Mutating a minibinder against Scheffersomyces Phhb

The target was the Phhb protein from Scheffersomyces, possibly a single domain of it: MSKLLGSKVVLEQLKVINSLGKTNRWSLQPLATNNGSSYLTAKYQLKTFKTTWKFLNEVAKTADELRHHPTIETTYNKIDIKLTTHDEENHVTELDLELAKAIEEIYTTKFDKSAS

The starting design was a minibinder of 63 residues: QWEGEVDPGNGTVTLRDRRYRPPWVLRVRLVPPFLPAEIVFGGYRLRLSAETRRAMARAAARQ

Predicted complex (target, then binder):
């Protein structure tokens, strides 16, 4: 059983991911189950409705390239992203971490000009 | 591939990509004044009628 060890690796990788934007926006959250299931989550807020949709479409391209999908909820300029792997009984996997990193890179390099 | 479902009473649009199992889901809440005539996501275009946008505005006003 490696899911507990995967949790330690997940937390270490989240520190790396969050360092890209000098933030703590990506976190690991438990699901209400006894099997250690969990998801990665982050909230993004863009400046405008139009910019928000540009960001969402960049995320869509990246998710398609990785063949891994997030759950996304958006209202106006706010985005809530959740990542888990359903085929792994809703445990976080390397694909979830890879997608979270790619999303944070998209944001920090193309959409967050204040961090430059 | 992408499919769109509109729920004007809740002000929501749900987009699904059937290439995945379970389907990839984008859930959108549209609130005034940002009720566009169309949503474009991942190459998919979903048009929203004026009647639909009016219904969404009414739903948002109940908040």
């Amino acid at each position: 059983m490696s899911k507990l060890l995967g949790s330690k690796v997940v937390l270490e990788q989240l520190k790396v991911i969050n360092s890209l934007g000098k933030t703590n926006r990506w976190s690991l959250q438990p699901l209400a189950t006894n099997n250690g299931s969990s998801y990665l989550t982050a909230k993004y807020q863009l400046k405008t409705f139009k910019t928000t949709w540009k960001f969402l479409n960049e995320v869509a391209k990246t998710a398609d390239e990785l063949r891994h999908h997030p759950t996304i909820e958006t209202t106006y300029n706010k985005i809530d992203i959740k990542l888990t792997t359903h085929d792994e009984e809703n445990h976080v996997t390397e694909l979830d971490l890879e997608l979270a990193k790619a999303i944070e890179e998209i944001y920090t390099t193309k959409f967050d000009k204040s961090a430059s | 591939q992408w499919e769109g479902e509109v729920d004007p009473g809740n002000g929501t649009v749900t987009l699904r990509d059937r290439r995945y199992r379970p389907p990839w889901v984008l859930r959108v809440r549209l609130v005034p004044p940002f009720l566009p005539a169309e949503i474009v996501f991942g190459g998919y275009r979903l048009r929203l009628s004026a009647e639909t946008r009016r219904a969404m505005a009414r739903a948002a006003a109940r908040q």

The site on the target combined a helical face (Phe49, Trp53, Leu56, Asn57, Ala60, Ala63, Asp64), a strand running from Thr71 to Thr75, and loop residues (Arg67 to Pro70, Tyr76, His86). The starting binder paired its third strand with that target strand, laid its fourth strand against the helix, and reached both ends of the site with loops. Throughout, residues numbered 49 or higher are the target's and lower ones are the binder's.

All structures were computed, and every statement about binding is a prediction drawn from a modeled interface, not a measurement. Each design was made from the best so far, the incumbent, and compared with it.

The first design combined V25Y and F41D, and it underperformed the starting sequence in silico by a wide margin. Binder Phe41 had rested on target Trp53, Leu56 and Ala60, while Val25 only grazed Pro70, Thr71 and Ile72. The mutant could not be placed on the target with confidence. A carboxylate facing that nonpolar patch was a likely cause, although the larger residue at 25 may have contributed.

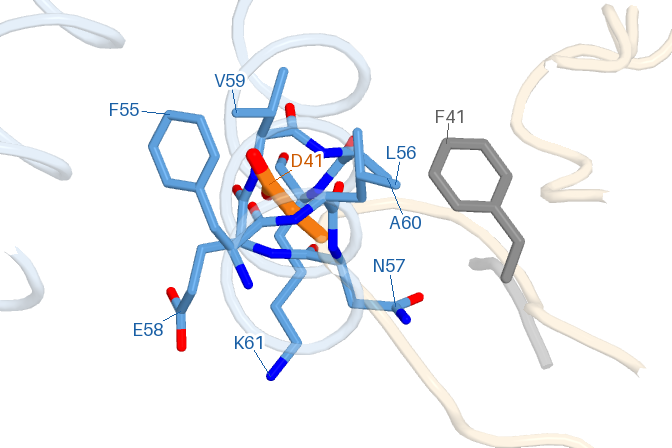
F41D near target Leu56, Asn57 and Ala60, with the variant laid onto the earlier pose; in the close-ups the old side chain is gray, the new one orange and the target's residues blue. The close-ups each come from a single predicted structure, whose polar contacts are dashed; the discussion ignores those that don't recur across predictions.

R27Y with F34H outperformed the starting sequence in silico. Binder Tyr27 kept the arginine's backbone hydrogen bonds to target Ile72 and Thr74 and its packing on Glu73, and it also reached Thr71. His34 lay against Phe49 and Tyr76, as the phenylalanine had. A flat ring covering more of the target strand could explain the gain, but neither mutation was tested alone. This design became the incumbent.

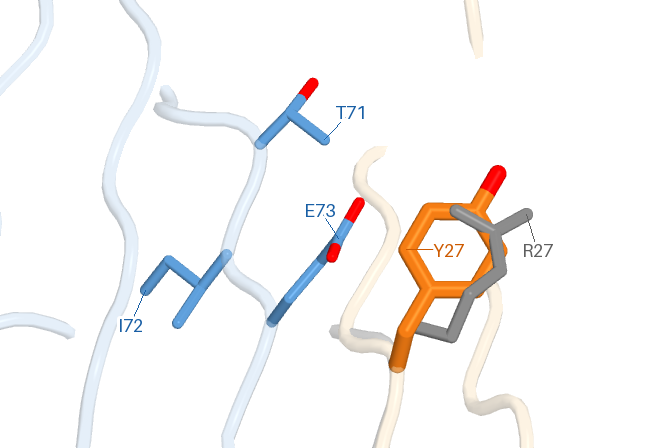
R27Y beside target Thr71, Ile72 and Glu73.

Pairing W24Q with F41M gave a design that underperformed in silico. Binder Trp24 had covered target Ala60, Ala63, His69 and Pro70 and hydrogen-bonded to the Pro70 backbone; glutamine retained only His69. Met41 still met Trp53 and Leu56 but touched Asn57 in place of Ala60. New packing by binder Leu15 on Trp53 and Leu26 on Leu56 apparently did not make up for the missing rings.

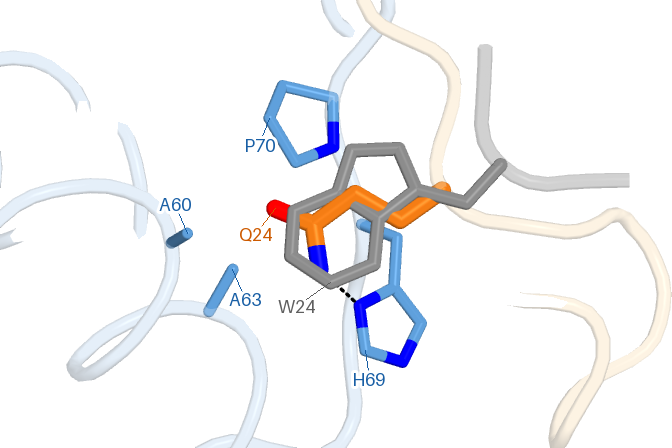
W24Q with target Ala60, Ala63, His69 and Pro70.

L26F, on its own, underperformed the incumbent in silico. Binder Leu26 sat on target Trp53 and Ile72, and phenylalanine extended this to Leu56 and Thr74. The broader contact did not explain the result; perhaps a rigid ring fitted less comfortably between the target's helix and strand.

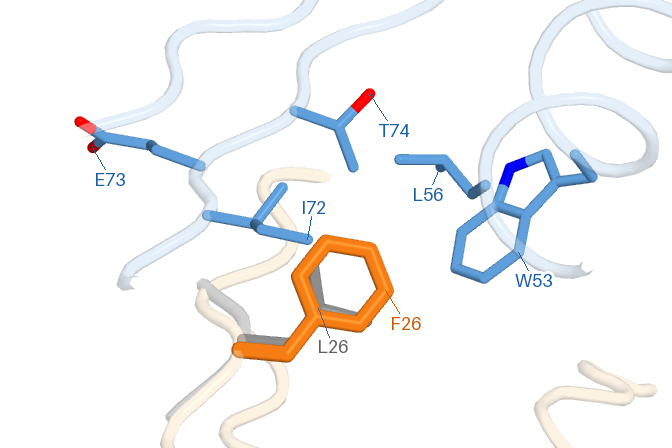
L26F among target Trp53, Leu56, Ile72 and Thr74.

The design carrying R21Q and P36M underperformed badly in silico. Binder Arg21 had only brushed target Asp87, and glutamine found no lasting partner. Met36 kept the proline's contact with Phe49 and added Trp53, but binder Leu30, which lay against Phe49 in the incumbent, came away from it. Replacing the proline may have loosened or reshaped this loop, though the two mutations were not separated.

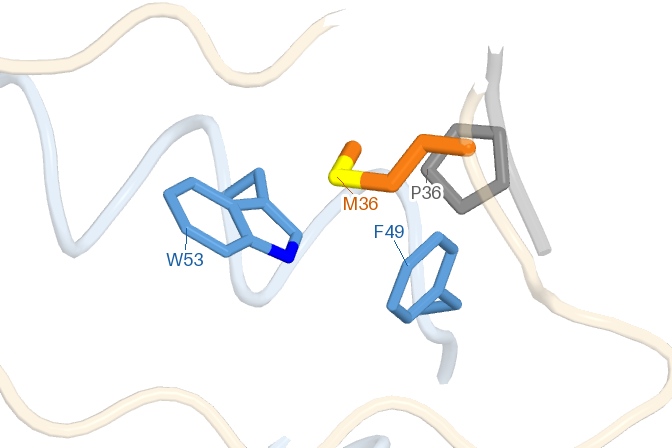
P36M next to target Phe49 and Trp53.

With L30A alone, the design heavily underperformed in silico. Alanine no longer reached target Phe49 or held any other target residue. Binder Arg29 gained a salt bridge to Glu73, and Val31 gained packing on Thr75 and Tyr76, without rescuing the design. This single mutation suggested that the leucine's nonpolar cover of Phe49 mattered a great deal.

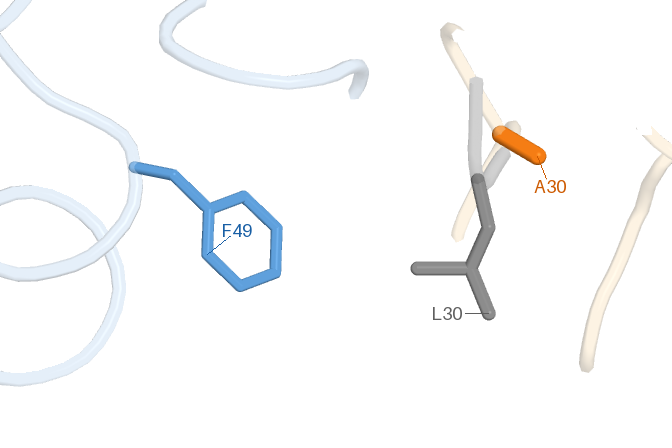
L30A and target Phe49.

F41R underperformed in silico, and by a lot. The phenylalanine's packing on target Trp53, Leu56 and Ala60 gave way to a model with no reliable binding arrangement. As with the earlier aspartate, a charge at this position probably suited the greasy helix face poorly, and here no second mutation shared the blame.

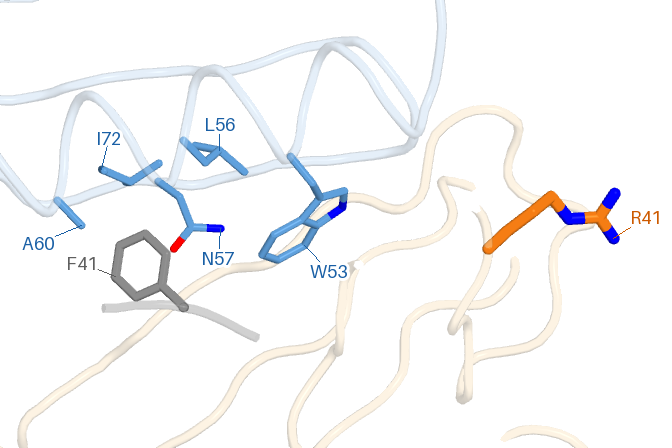
F41R, laid onto the earlier pose, with target Trp53, Leu56, Asn57 and Ala60.

Next came H34Y with P36A, which strongly underperformed in silico. Locally little seemed lost: binder Tyr34 packed on target Phe49 and Tyr76 and added a hydrogen bond to Tyr76, and Ala36 still touched Phe49. Elsewhere, however, Leu30 left Phe49, and Trp24 lost both Ala60 and its bond to Pro70. A change in this loop may have shifted the seating of the whole binder.

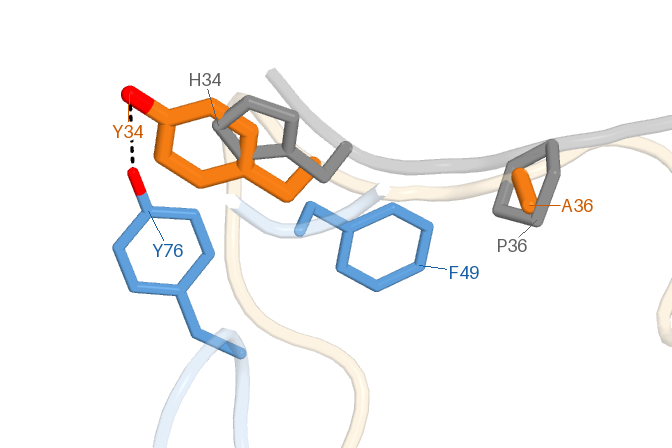
H34Y and P36A with target Phe49 and Tyr76.

The conservative mutation V28I underperformed in silico. Isoleucine met the same target residues as valine, Trp53 and Thr74, so the contacts offered no explanation. The space beside the tryptophan may have been too tight for another carbon.

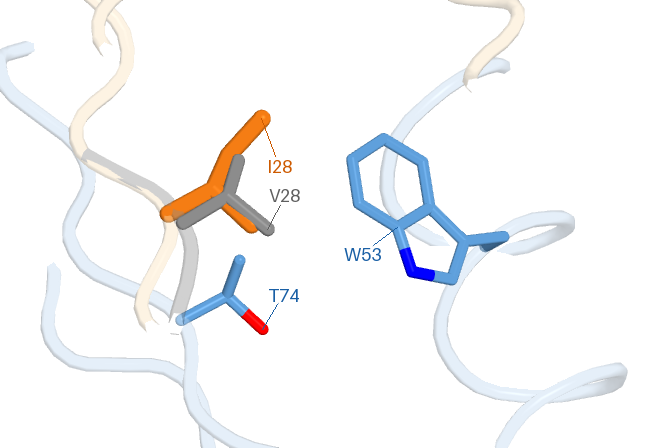
V28I against target Trp53 and Thr74.

V28L and R29N together underperformed in silico by a large margin. Binder Leu28 stayed on target Trp53 and Thr74. Asn29 preserved the backbone pairing with Thr74 and the packing on Thr75, and added hydrogen bonds to Glu73 and Thr75. Yet Leu30 again lost Phe49. Extra bulk at 28 could have displaced the strand, although the asparagine could not be ruled out.

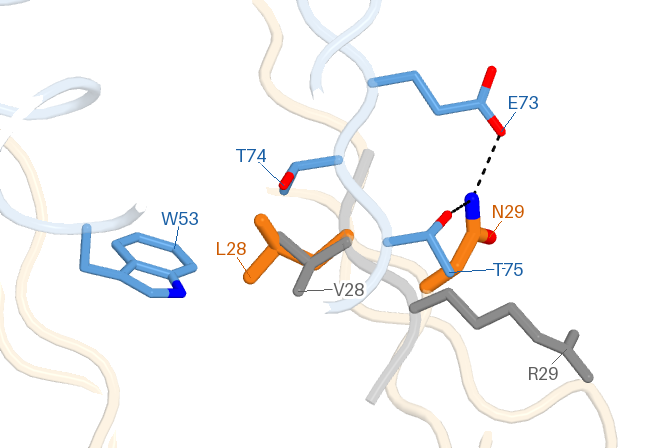
V28L and R29N with target Trp53, Glu73, Thr74 and Thr75.

R29K performed about level with the incumbent in silico. Lysine, like arginine, paired through its backbone with target Thr74 and lay along Thr75, suggesting that either long basic side chain could serve. Arg29 was retained.

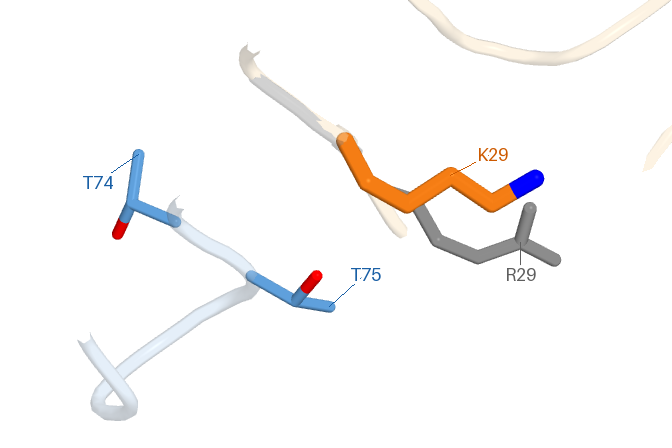
R29K beside target Thr74 and Thr75.

A design with Y27L and H34Y underperformed in silico. Binder Leu27 maintained the strand pairing and the contact with target Glu73 but gave up Thr71. Tyr34 again packed on Phe49 and Tyr76 and hydrogen-bonded to Tyr76. The result was consistent with a benefit from the ring at 27, though a cost from Tyr34 was also possible.

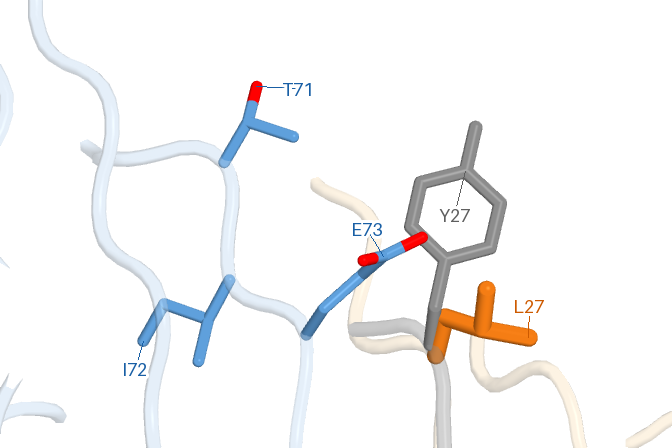
Y27L with target Thr71, Ile72 and Glu73.

Y20T combined with F41L underperformed the incumbent in silico. Binder Thr20 still touched target His69 but lacked the tyrosine's hydrogen bond to Asp64. Leu41 met only Asn57, leaving Trp53, Leu56 and Ala60. Binder Leu15 picked up Trp53 and Val31 picked up Thr75, but His34 lost Phe49 and Asp17 came close to the like-charged Asp64. Both replacements seemed too small to do the work of the rings.

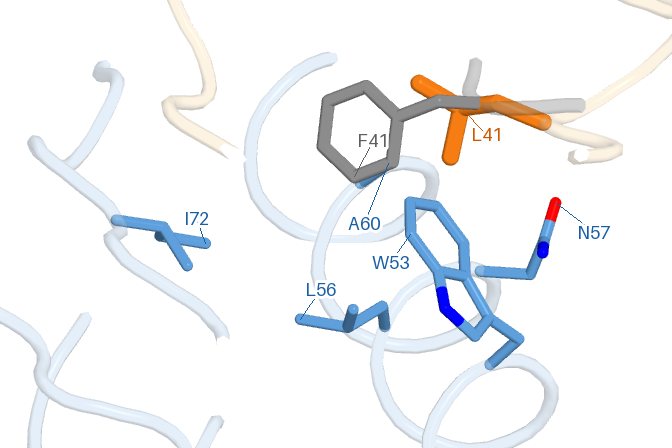
F41L with target Trp53, Leu56, Asn57 and Ala60.

When R29A and L30T were introduced, the design underperformed severely in silico. Both new residues merely skimmed target Thr74. Position 29 lost its backbone pairing and its packing on Thr75, and position 30 lost Phe49. The losses spread: binder Trp24 left Ala63, Tyr27 left Thr71 and His34 left Phe49. The end of the paired strand appeared to have come loose.

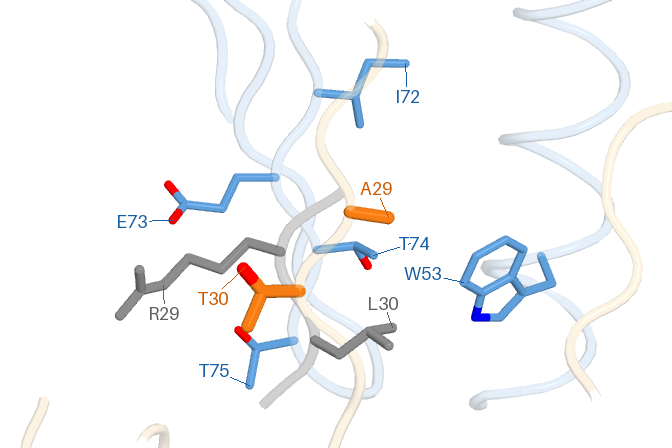
R29A and L30T near target Thr74 and Thr75, with the old binder laid onto the new pose.

Y27G with P36A markedly underperformed in silico. No trustworthy complex emerged, where the incumbent had Tyr27 on target Thr71 and Glu73 and Pro36 on Phe49. Glycine favors strands poorly, and alanine restrains a loop less than proline does, so either mutation might have undermined the binding surface.

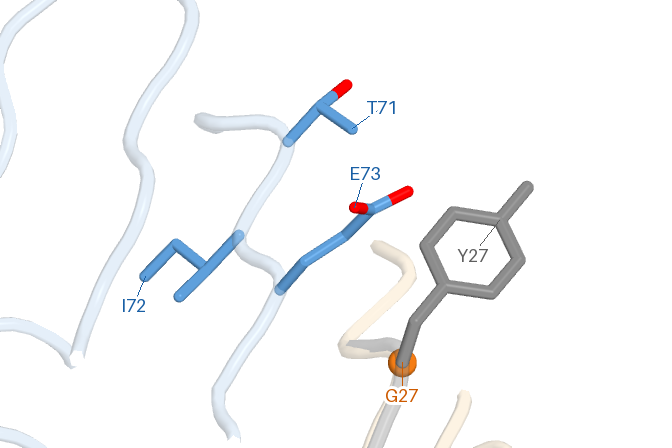
Y27G with target Thr71, Ile72 and Glu73.

Y20W and W24F together outperformed the incumbent in silico. Binder Trp20 gave up the hydrogen bond to target Asp64 but packed on Arg67 as well as His69. Phe24 covered Ala60, Ala63, His69 and Pro70 as tryptophan had, without the bond to Pro70, and the backbone of binder Pro22 gained a hydrogen bond to His69. The rings may have fitted around this target loop better with the larger one at 20, but credit could not be divided. Both mutations were carried into the new incumbent.

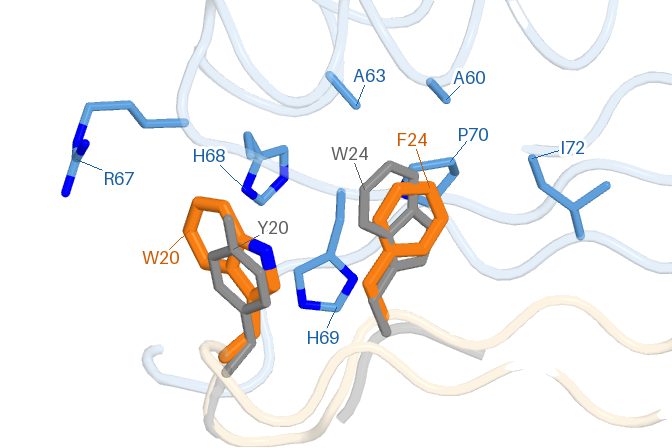
Y20W and W24F with target Ala60, Ala63, Arg67, His69 and Pro70.

The pair F24N and L30I fell far behind, underperforming in silico. Binder Asn24 touched and hydrogen-bonded to target His69 but abandoned Ala60, Ala63 and Pro70, and Pro22 lost its bond to His69. Ile30 did not hold Phe49, despite being an isomer of leucine. Nonpolar packing thus thinned at both ends of the strand, which probably outweighed the new polar contact.

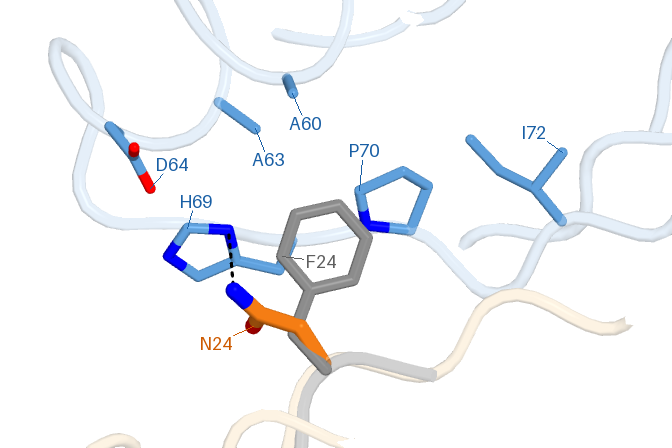
F24N with target Ala60, Ala63, His69 and Pro70.

R29K, now made in the newer incumbent, roughly matched it in silico. The backbone pairing with target Thr74 and the packing on Thr75 were once more unchanged, and the arginine stayed.

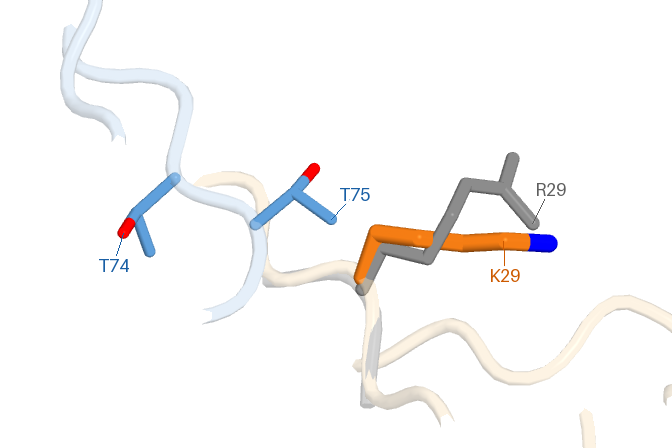
R29K alongside target Thr74 and Thr75.

G42A outperformed the incumbent in silico and replaced it. Binder Ala42 made the same backbone hydrogen bond to target Asn57 as glycine, so the contacts did not account for the gain. Alanine may have stiffened the loop just after Phe41.

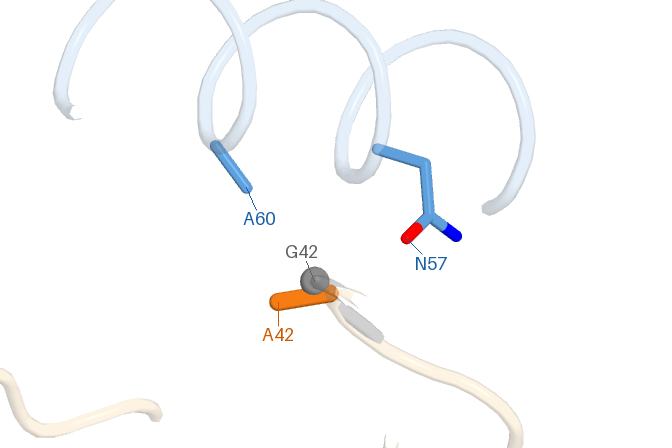
G42A near target Asn57 and Ala60.

That design was the overall best. It carried Y20W, W24F, R27Y, F34H and G42A, had a confidently modeled interface, and far outperformed the starting sequence in silico.

Its sequence was: QWEGEVDPGNGTVTLRDRRWRPPFVLYVRLVPPHLPAEIVFAGYRLRLSAETRRAMARAAARQ

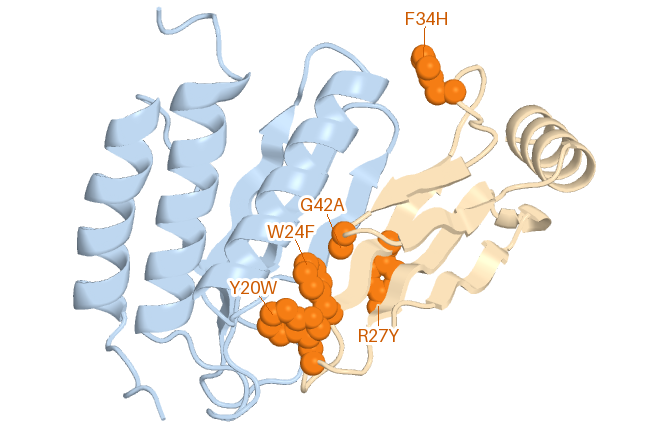
The final complex, with the target pale blue, the binder pale orange and the side chains that differ from the start as orange spheres.

Overall, the predictions favored a binder strand paired with target Ile72 and Thr74, flanked by closely fitted nonpolar side chains. On the helix, they favored phenylalanine at binder position 41, covering Trp53, Leu56 and Ala60, with backbone hydrogen bonds from positions 40 and 42 to Asn57 and alanine preferred over glycine at 42. Beside Trp53 they favored Leu26 and Val28 over larger residues. At Phe49 they favored Leu30, supported by Pro36 and a ring at 34; every design in which position 30 lost that contact underperformed heavily in silico.

At the other end, the best predictions had aromatic rings at 20 and 24, with tryptophan against the target's Arg67 to His69 loop and phenylalanine over Ala60, Ala63 and Pro70. Tyr27 lay across Thr71 and Glu73, and arginine or lysine served about equally at 29. These preferences at 20, 24, 27, 34 and 36 rested on paired mutations and were correspondingly less certain.

The predictions argued against charge at 41, shortening Leu30 and enlarging 26 or 28, and more tentatively against polar amides at 24, glycine at 27 and replacing Pro36. They also gave little reason to trade nonpolar packing for an extra hydrogen bond or salt bridge, since designs that made that exchange were predicted to bind less well.